Client: The target is a bacterial ketosteroid isomerase-related protein.

Target sequence: MLYLLSIHLFLLSVLMDRGPTIIDIAQHDMNLNNKAVLEKANAAITEGDHEGFLSFCTEDTEWAFVGDKTLHGKEAVRQYMAKEYLEPPNFMVEHLIAEGDFVTAIGKIRMKNKDGETVVYAYCDVWRFRDGKMAELKAFVIETESK

Starting binder: PPLPERLEARSRRFRFLLYRAIRRARRNPSDEERIQRGLKYFARRFLAGLEAALENPDDRDRAERALDAMDRSADEFKRFLDNPDSPDFARLLQ

Consultant: All structures and binding effects here are predictions from modelled interfaces, not measurements.

Client: How should a design with binder substitutions L18M and R23L rank against the start in predicted binding?

Consultant: Far above it, so this becomes the reference. In the first helix, M18 keeps target F10 and adds L11. Position 23 gives up salt bridges to target D101 and D131 for leucine packing against M30, G100 and D101, while binder R20 takes over D131. Better nonpolar packing probably helps, though neither substitution is isolated.

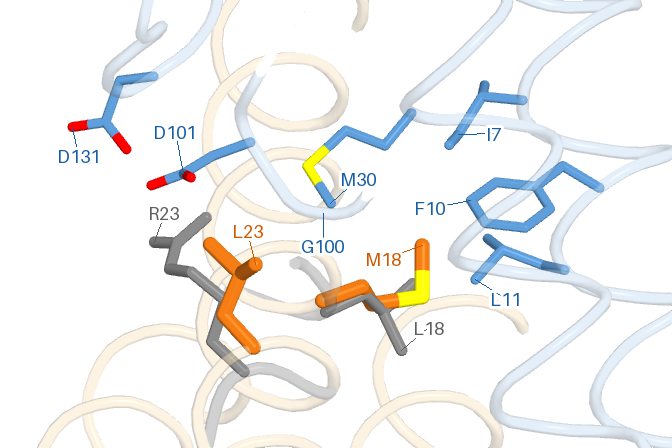
R23L and L18M near target F10, L11, M30 and D101, with old side chains gray, new ones orange and target residues blue. Throughout, dashed lines are the polar contacts of just the one model drawn; a bond that most other predictions lack is treated as absent in the text.

Client: Is R12E, Q36D and L54M a predicted improvement or regression?

Consultant: A regression. E12 trades packing on target Y3 for a backbone hydrogen bond. In the second helix, D36 shifts from target I23 to I22, placing charge against a nonpolar residue, and M54 finds no lasting contact. Binder R15 also loses its hydrogen bond to target Y3 and its packing on F10, which may contribute.

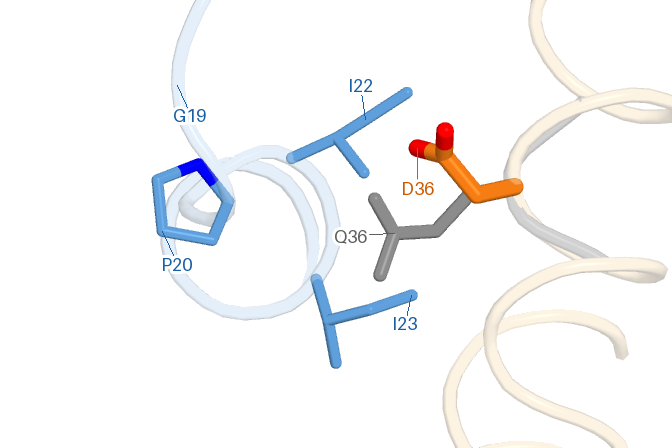
Q36D near target I22 and I23.

Client: Is S11A with F16I expected to bind worse?

Consultant: Yes, worse. A11 adds target Y3 to its contact with I7, but I16 reaches only target D131, where phenylalanine also covered G132. The flat ring may suit that loop better than a branched side chain.

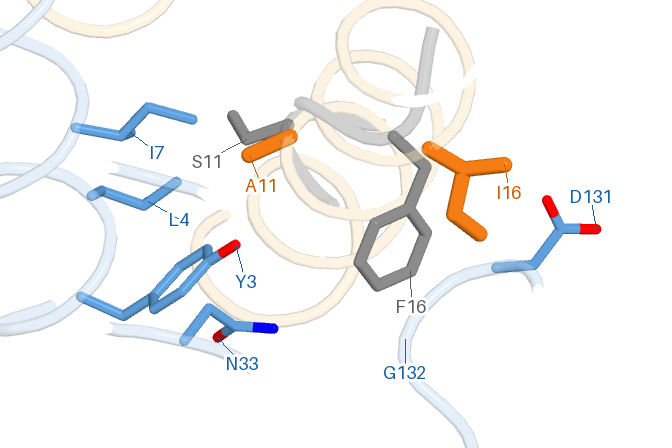
S11A and F16I near target Y3, I7, D131 and G132.

Client: Where does F14D, A43L and E51L rank in predicted binding?

Consultant: Far below the reference, with no reliable placement on the target. Binder F14 and A43 originally pack against target L11 and L15, respectively, and binder E51 hydrogen-bonds to target H8. Putting aspartate beside leucine or removing that bond could be costly, but there are no new contacts to check.

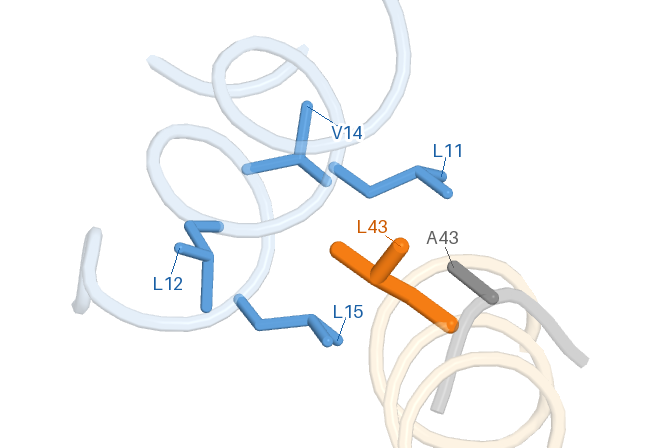
A43L overlaid on the reference pose, near target L11, V14 and L15.

Client: Does E8P, R27L and E51F improve or reduce predicted binding?

Consultant: It reduces it greatly. P8 only grazes target Y3 and L4, and proline may distort the first helix. L27 forfeits the salt bridge to target D101, while F51 loses the hydrogen bond to target H8 and merely brushes L12.

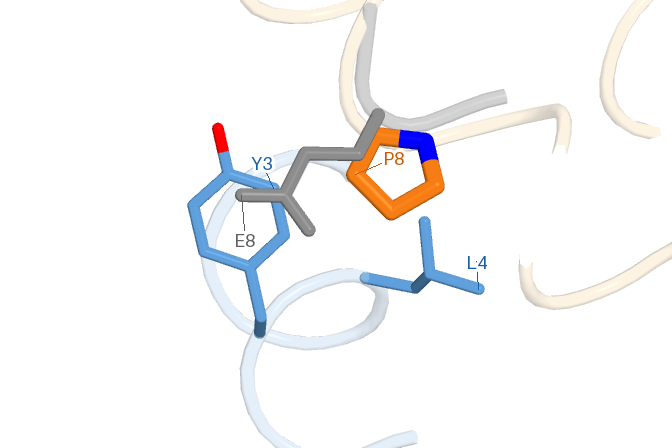
E8P near target Y3 and L4.

Client: Is R15H, F16K and L23Y predicted to bind worse?

Consultant: Yes, much worse. H15 hydrogen-bonds to target Y3 and D29, but lacks arginine's salt bridge to D29 and packing on F10. K16 and Y23 hardly reach target D131 and D101, respectively, so the packing at both positions largely disappears.

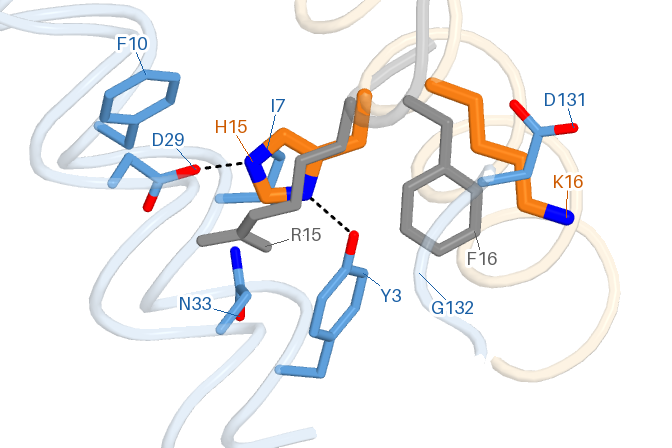
R15H and F16K near target Y3, F10, D29 and D131.

Client: How should Y19W with L23M rank?

Consultant: Below the reference in predicted binding. W19 keeps the contacts with target D29, M30 and N33, and M23 keeps leucine's partners, so their own contacts don't explain it. Binder R15 loses its hold on target Y3, S6 and F10, suggesting an indirect cost.

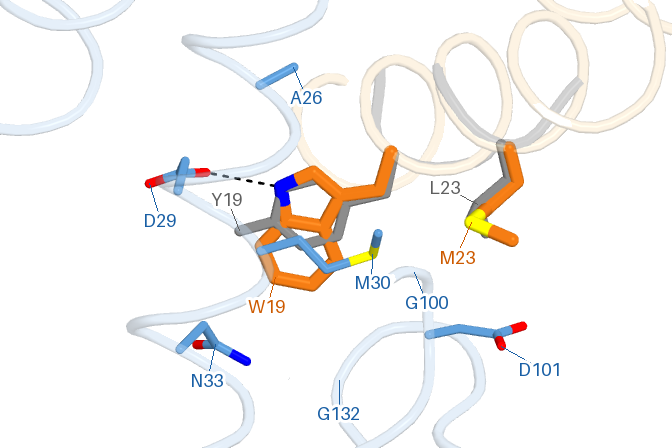
Y19W and L23M near target D29, M30, N33 and D101.

Client: Is R12Y, K40Y and R44L an improvement or a regression?

Consultant: A large predicted regression, with no trustworthy bound arrangement. In the reference, binder R12 lies against target Y3, and binder K40 and R44 against target L15. K40 also hydrogen-bonds to the target's D17 backbone, a reach tyrosine may not reproduce.

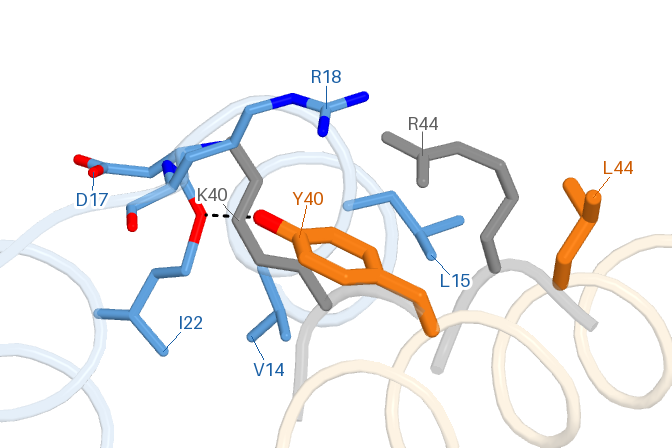
K40Y and R44L near target L15, D17 and I22.

Client: Should I expect F16H, I22A and A25W to bind worse?

Consultant: Yes, far worse in the prediction, and the docking is uncertain. Binder I22 normally nestles among target I23, A26, Q27 and M30, a space alanine probably underfills. H16 makes the ring facing target G132 more polar, while W25 adds bulk where alanine scarcely meets target I23.

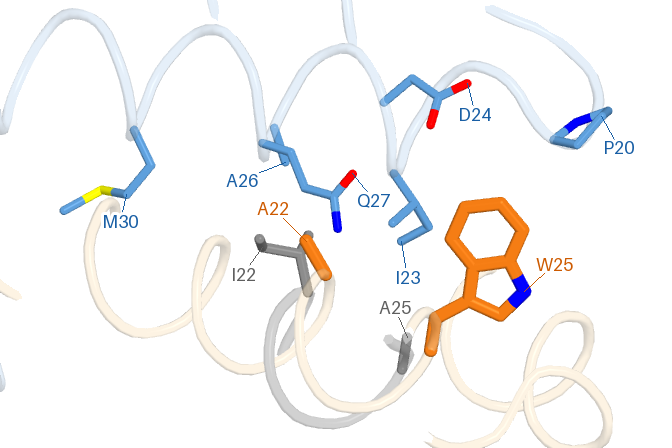
I22A and A25W near target I23, A26, Q27 and M30.

Client: Where does the prediction put R26L with F46Q?

Consultant: Far below the reference, without a dependable pose. Leucine cannot supply R26's hydrogen bond to target Q27 or its salt bridge to E99. Glutamine replaces the ring packed against target L11 with a polar group. Either change could matter.

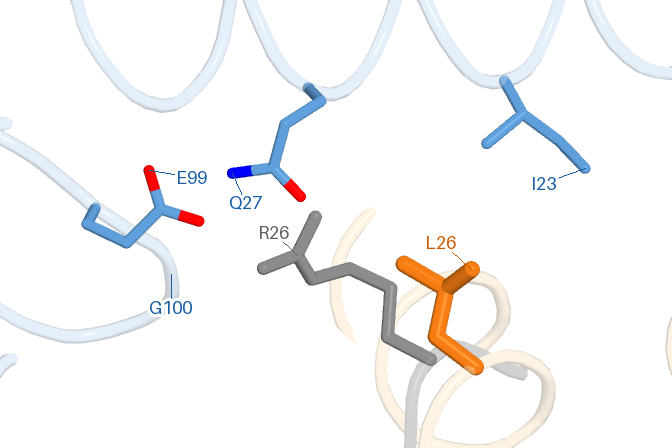
R26L near target I23, Q27 and E99.

Client: Is I22L with F46L a step forward or back?

Consultant: A large step back in predicted binding, with no convincing complex. Both positions stay hydrophobic, so shape may matter: isoleucine's branching beside target A26 and M30, or phenylalanine's breadth against target L11.

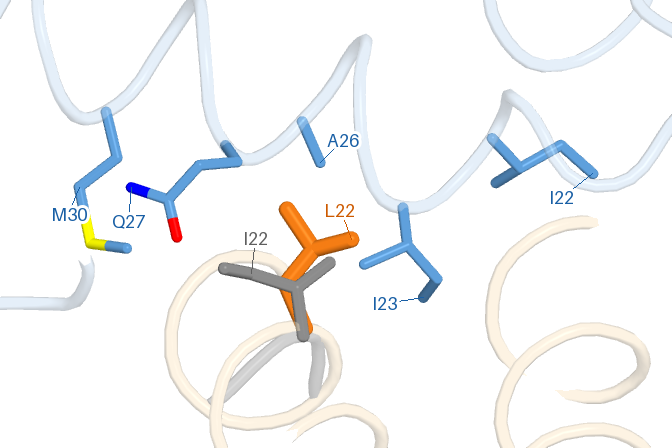
I22L overlaid on the reference pose, near target I23, A26 and M30.

Client: Is R15A, F16Y and R44E expected to bind worse?

Consultant: Yes, much worse, and its placement is unresolved. Alanine removes the arginine linking target Y3, F10 and D29, a plausible cause. However, Y16 also adds a hydroxyl near target D131, and E44 reverses the charge beside target L15.

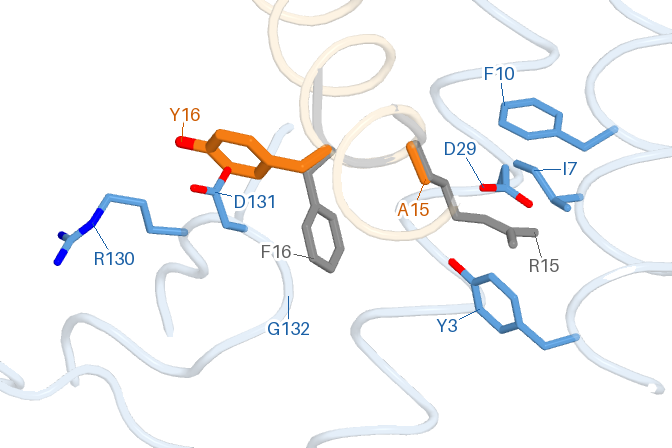
R15A and F16Y overlaid on the reference pose, near target Y3, D29 and D131.

Client: How should R12E, M18L and A43L rank?

Consultant: Above the reference in predicted binding, and all three carry forward. E12 both packs against and hydrogen-bonds to target Y3. The restored L18 keeps target F10 and exchanges L11 for V14. L43 spans target L11, V14 and L15, where alanine reached only L15, plausibly filling out this hydrophobic face. R12E and A43L also appear in earlier, lower-ranked designs, so their companions matter.

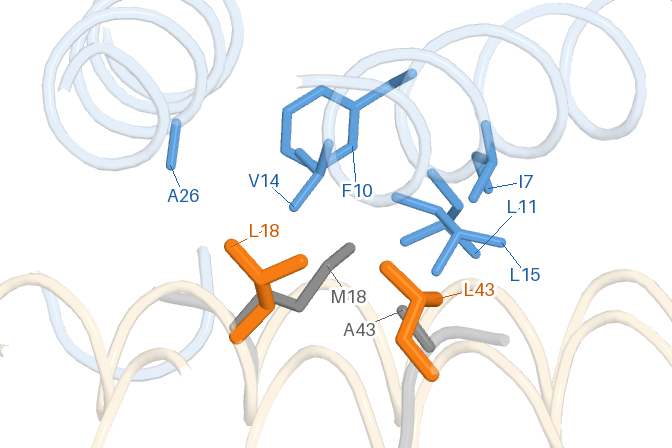
M18L and A43L near target F10, L11, V14 and L15.

Client: Is L23I, R26W and R27W an improvement or a regression?

Consultant: A large predicted regression. Binder I23 loses target G100. W26 rests on that glycine but gives up the bonds to target Q27 and E99, and W27 loses the salt bridge to target D101. This acidic loop seems to favor arginines over aromatic bulk.

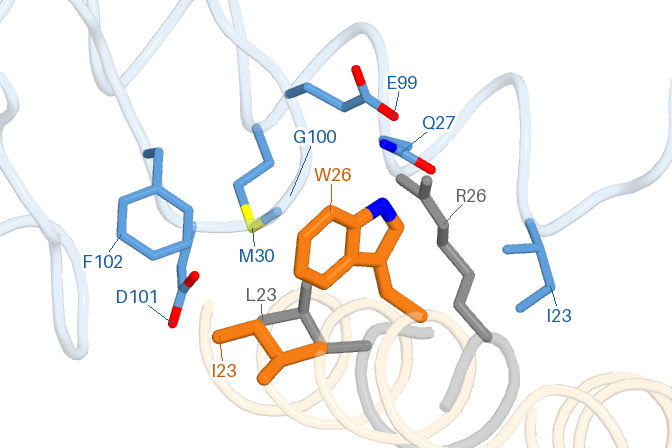
R26W and L23I near target Q27, E99, G100 and D101.

Client: Is R15Q with Y19R predicted to bind worse?

Consultant: Yes, far worse, with no credible pose. Both original residues engage target D29 and pack on F10. Glutamine cannot form the salt bridge, and an arginine at 19 may not replace tyrosine's packing against target F10 and M30.

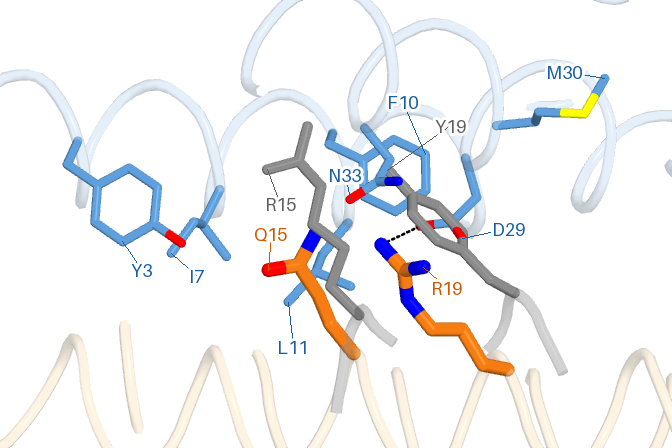
R15Q and Y19R near target F10, D29 and M30.

Client: Where does S11F with Y19N rank in predicted binding?

Consultant: Far below the reference, and its binding mode is unclear. Phenylalanine may crowd target I7, where serine fits, while asparagine is probably too short to keep tyrosine's contacts with target F10, D29 and M30.

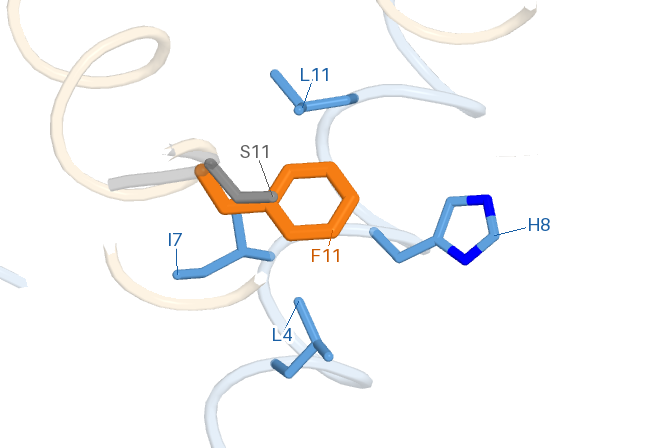
S11F overlaid on the reference pose, near target L4, I7 and H8.

Client: Does E12K, F14L and R20K help or hurt predicted binding?

Consultant: It hurts greatly. K12 still packs on target Y3 but loses the hydrogen bond. L14 gains firmer contact with target L11, and K20 keeps the salt bridge to target D131. Binder R15 loses target I7 and N33, and binder Y19 its bond to the target's D29 backbone. These losses only partly explain so large a drop.

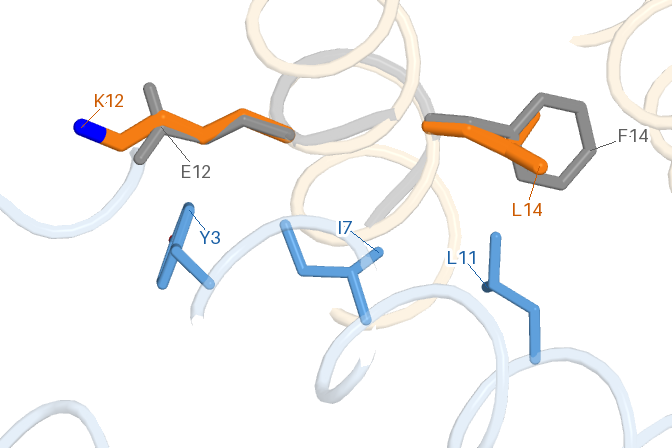
E12K and F14L near target Y3, I7 and L11.

Client: Which design is best overall?

Consultant: The one carrying R12E, R23L and A43L relative to the start. Its modelled interface is confident, and its predicted binding is far better.

Final binder: PPLPERLEARSERFRFLLYRAILRARRNPSDEERIQRGLKYFLRRFLAGLEAALENPDDRDRAERALDAMDRSADEFKRFLDNPDSPDFARLLQ

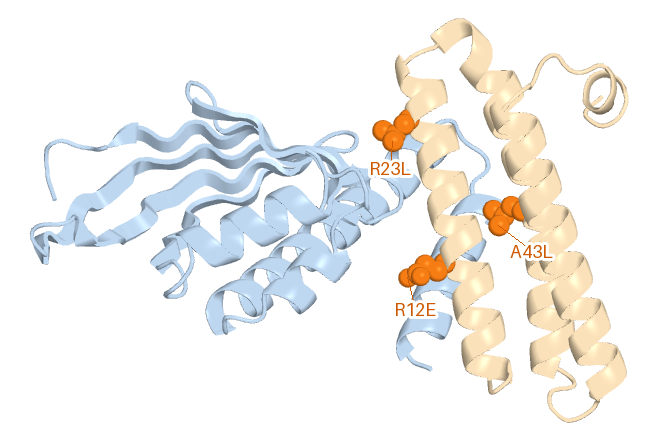
The final complex, with the target pale blue, the binder pale orange and side chains changed from the start as orange spheres.

Client: What does this target want from a binder?

Consultant: The predictions favor hydrophobic cover for the target's first helix, from binder L18, L43, F46 and L47, with hydrogen bonds from binder E12 and E51 to target Y3 and H8. They favor binder R15 and Y19, which combine packing with polar bonds to target D29, and binder I22 and L23 around target M30. At the edges, they favor binder F16 against target G132, and binder arginines 20, 26 and 27 opposite target D131, E99 and D101.

They disfavor designs that strip those polar bonds, add bulk at 11 or proline at 8, or reshape 19, 22, 23 or 46, even conservatively. Since substitutions always come in groups, each single-position preference remains an inference.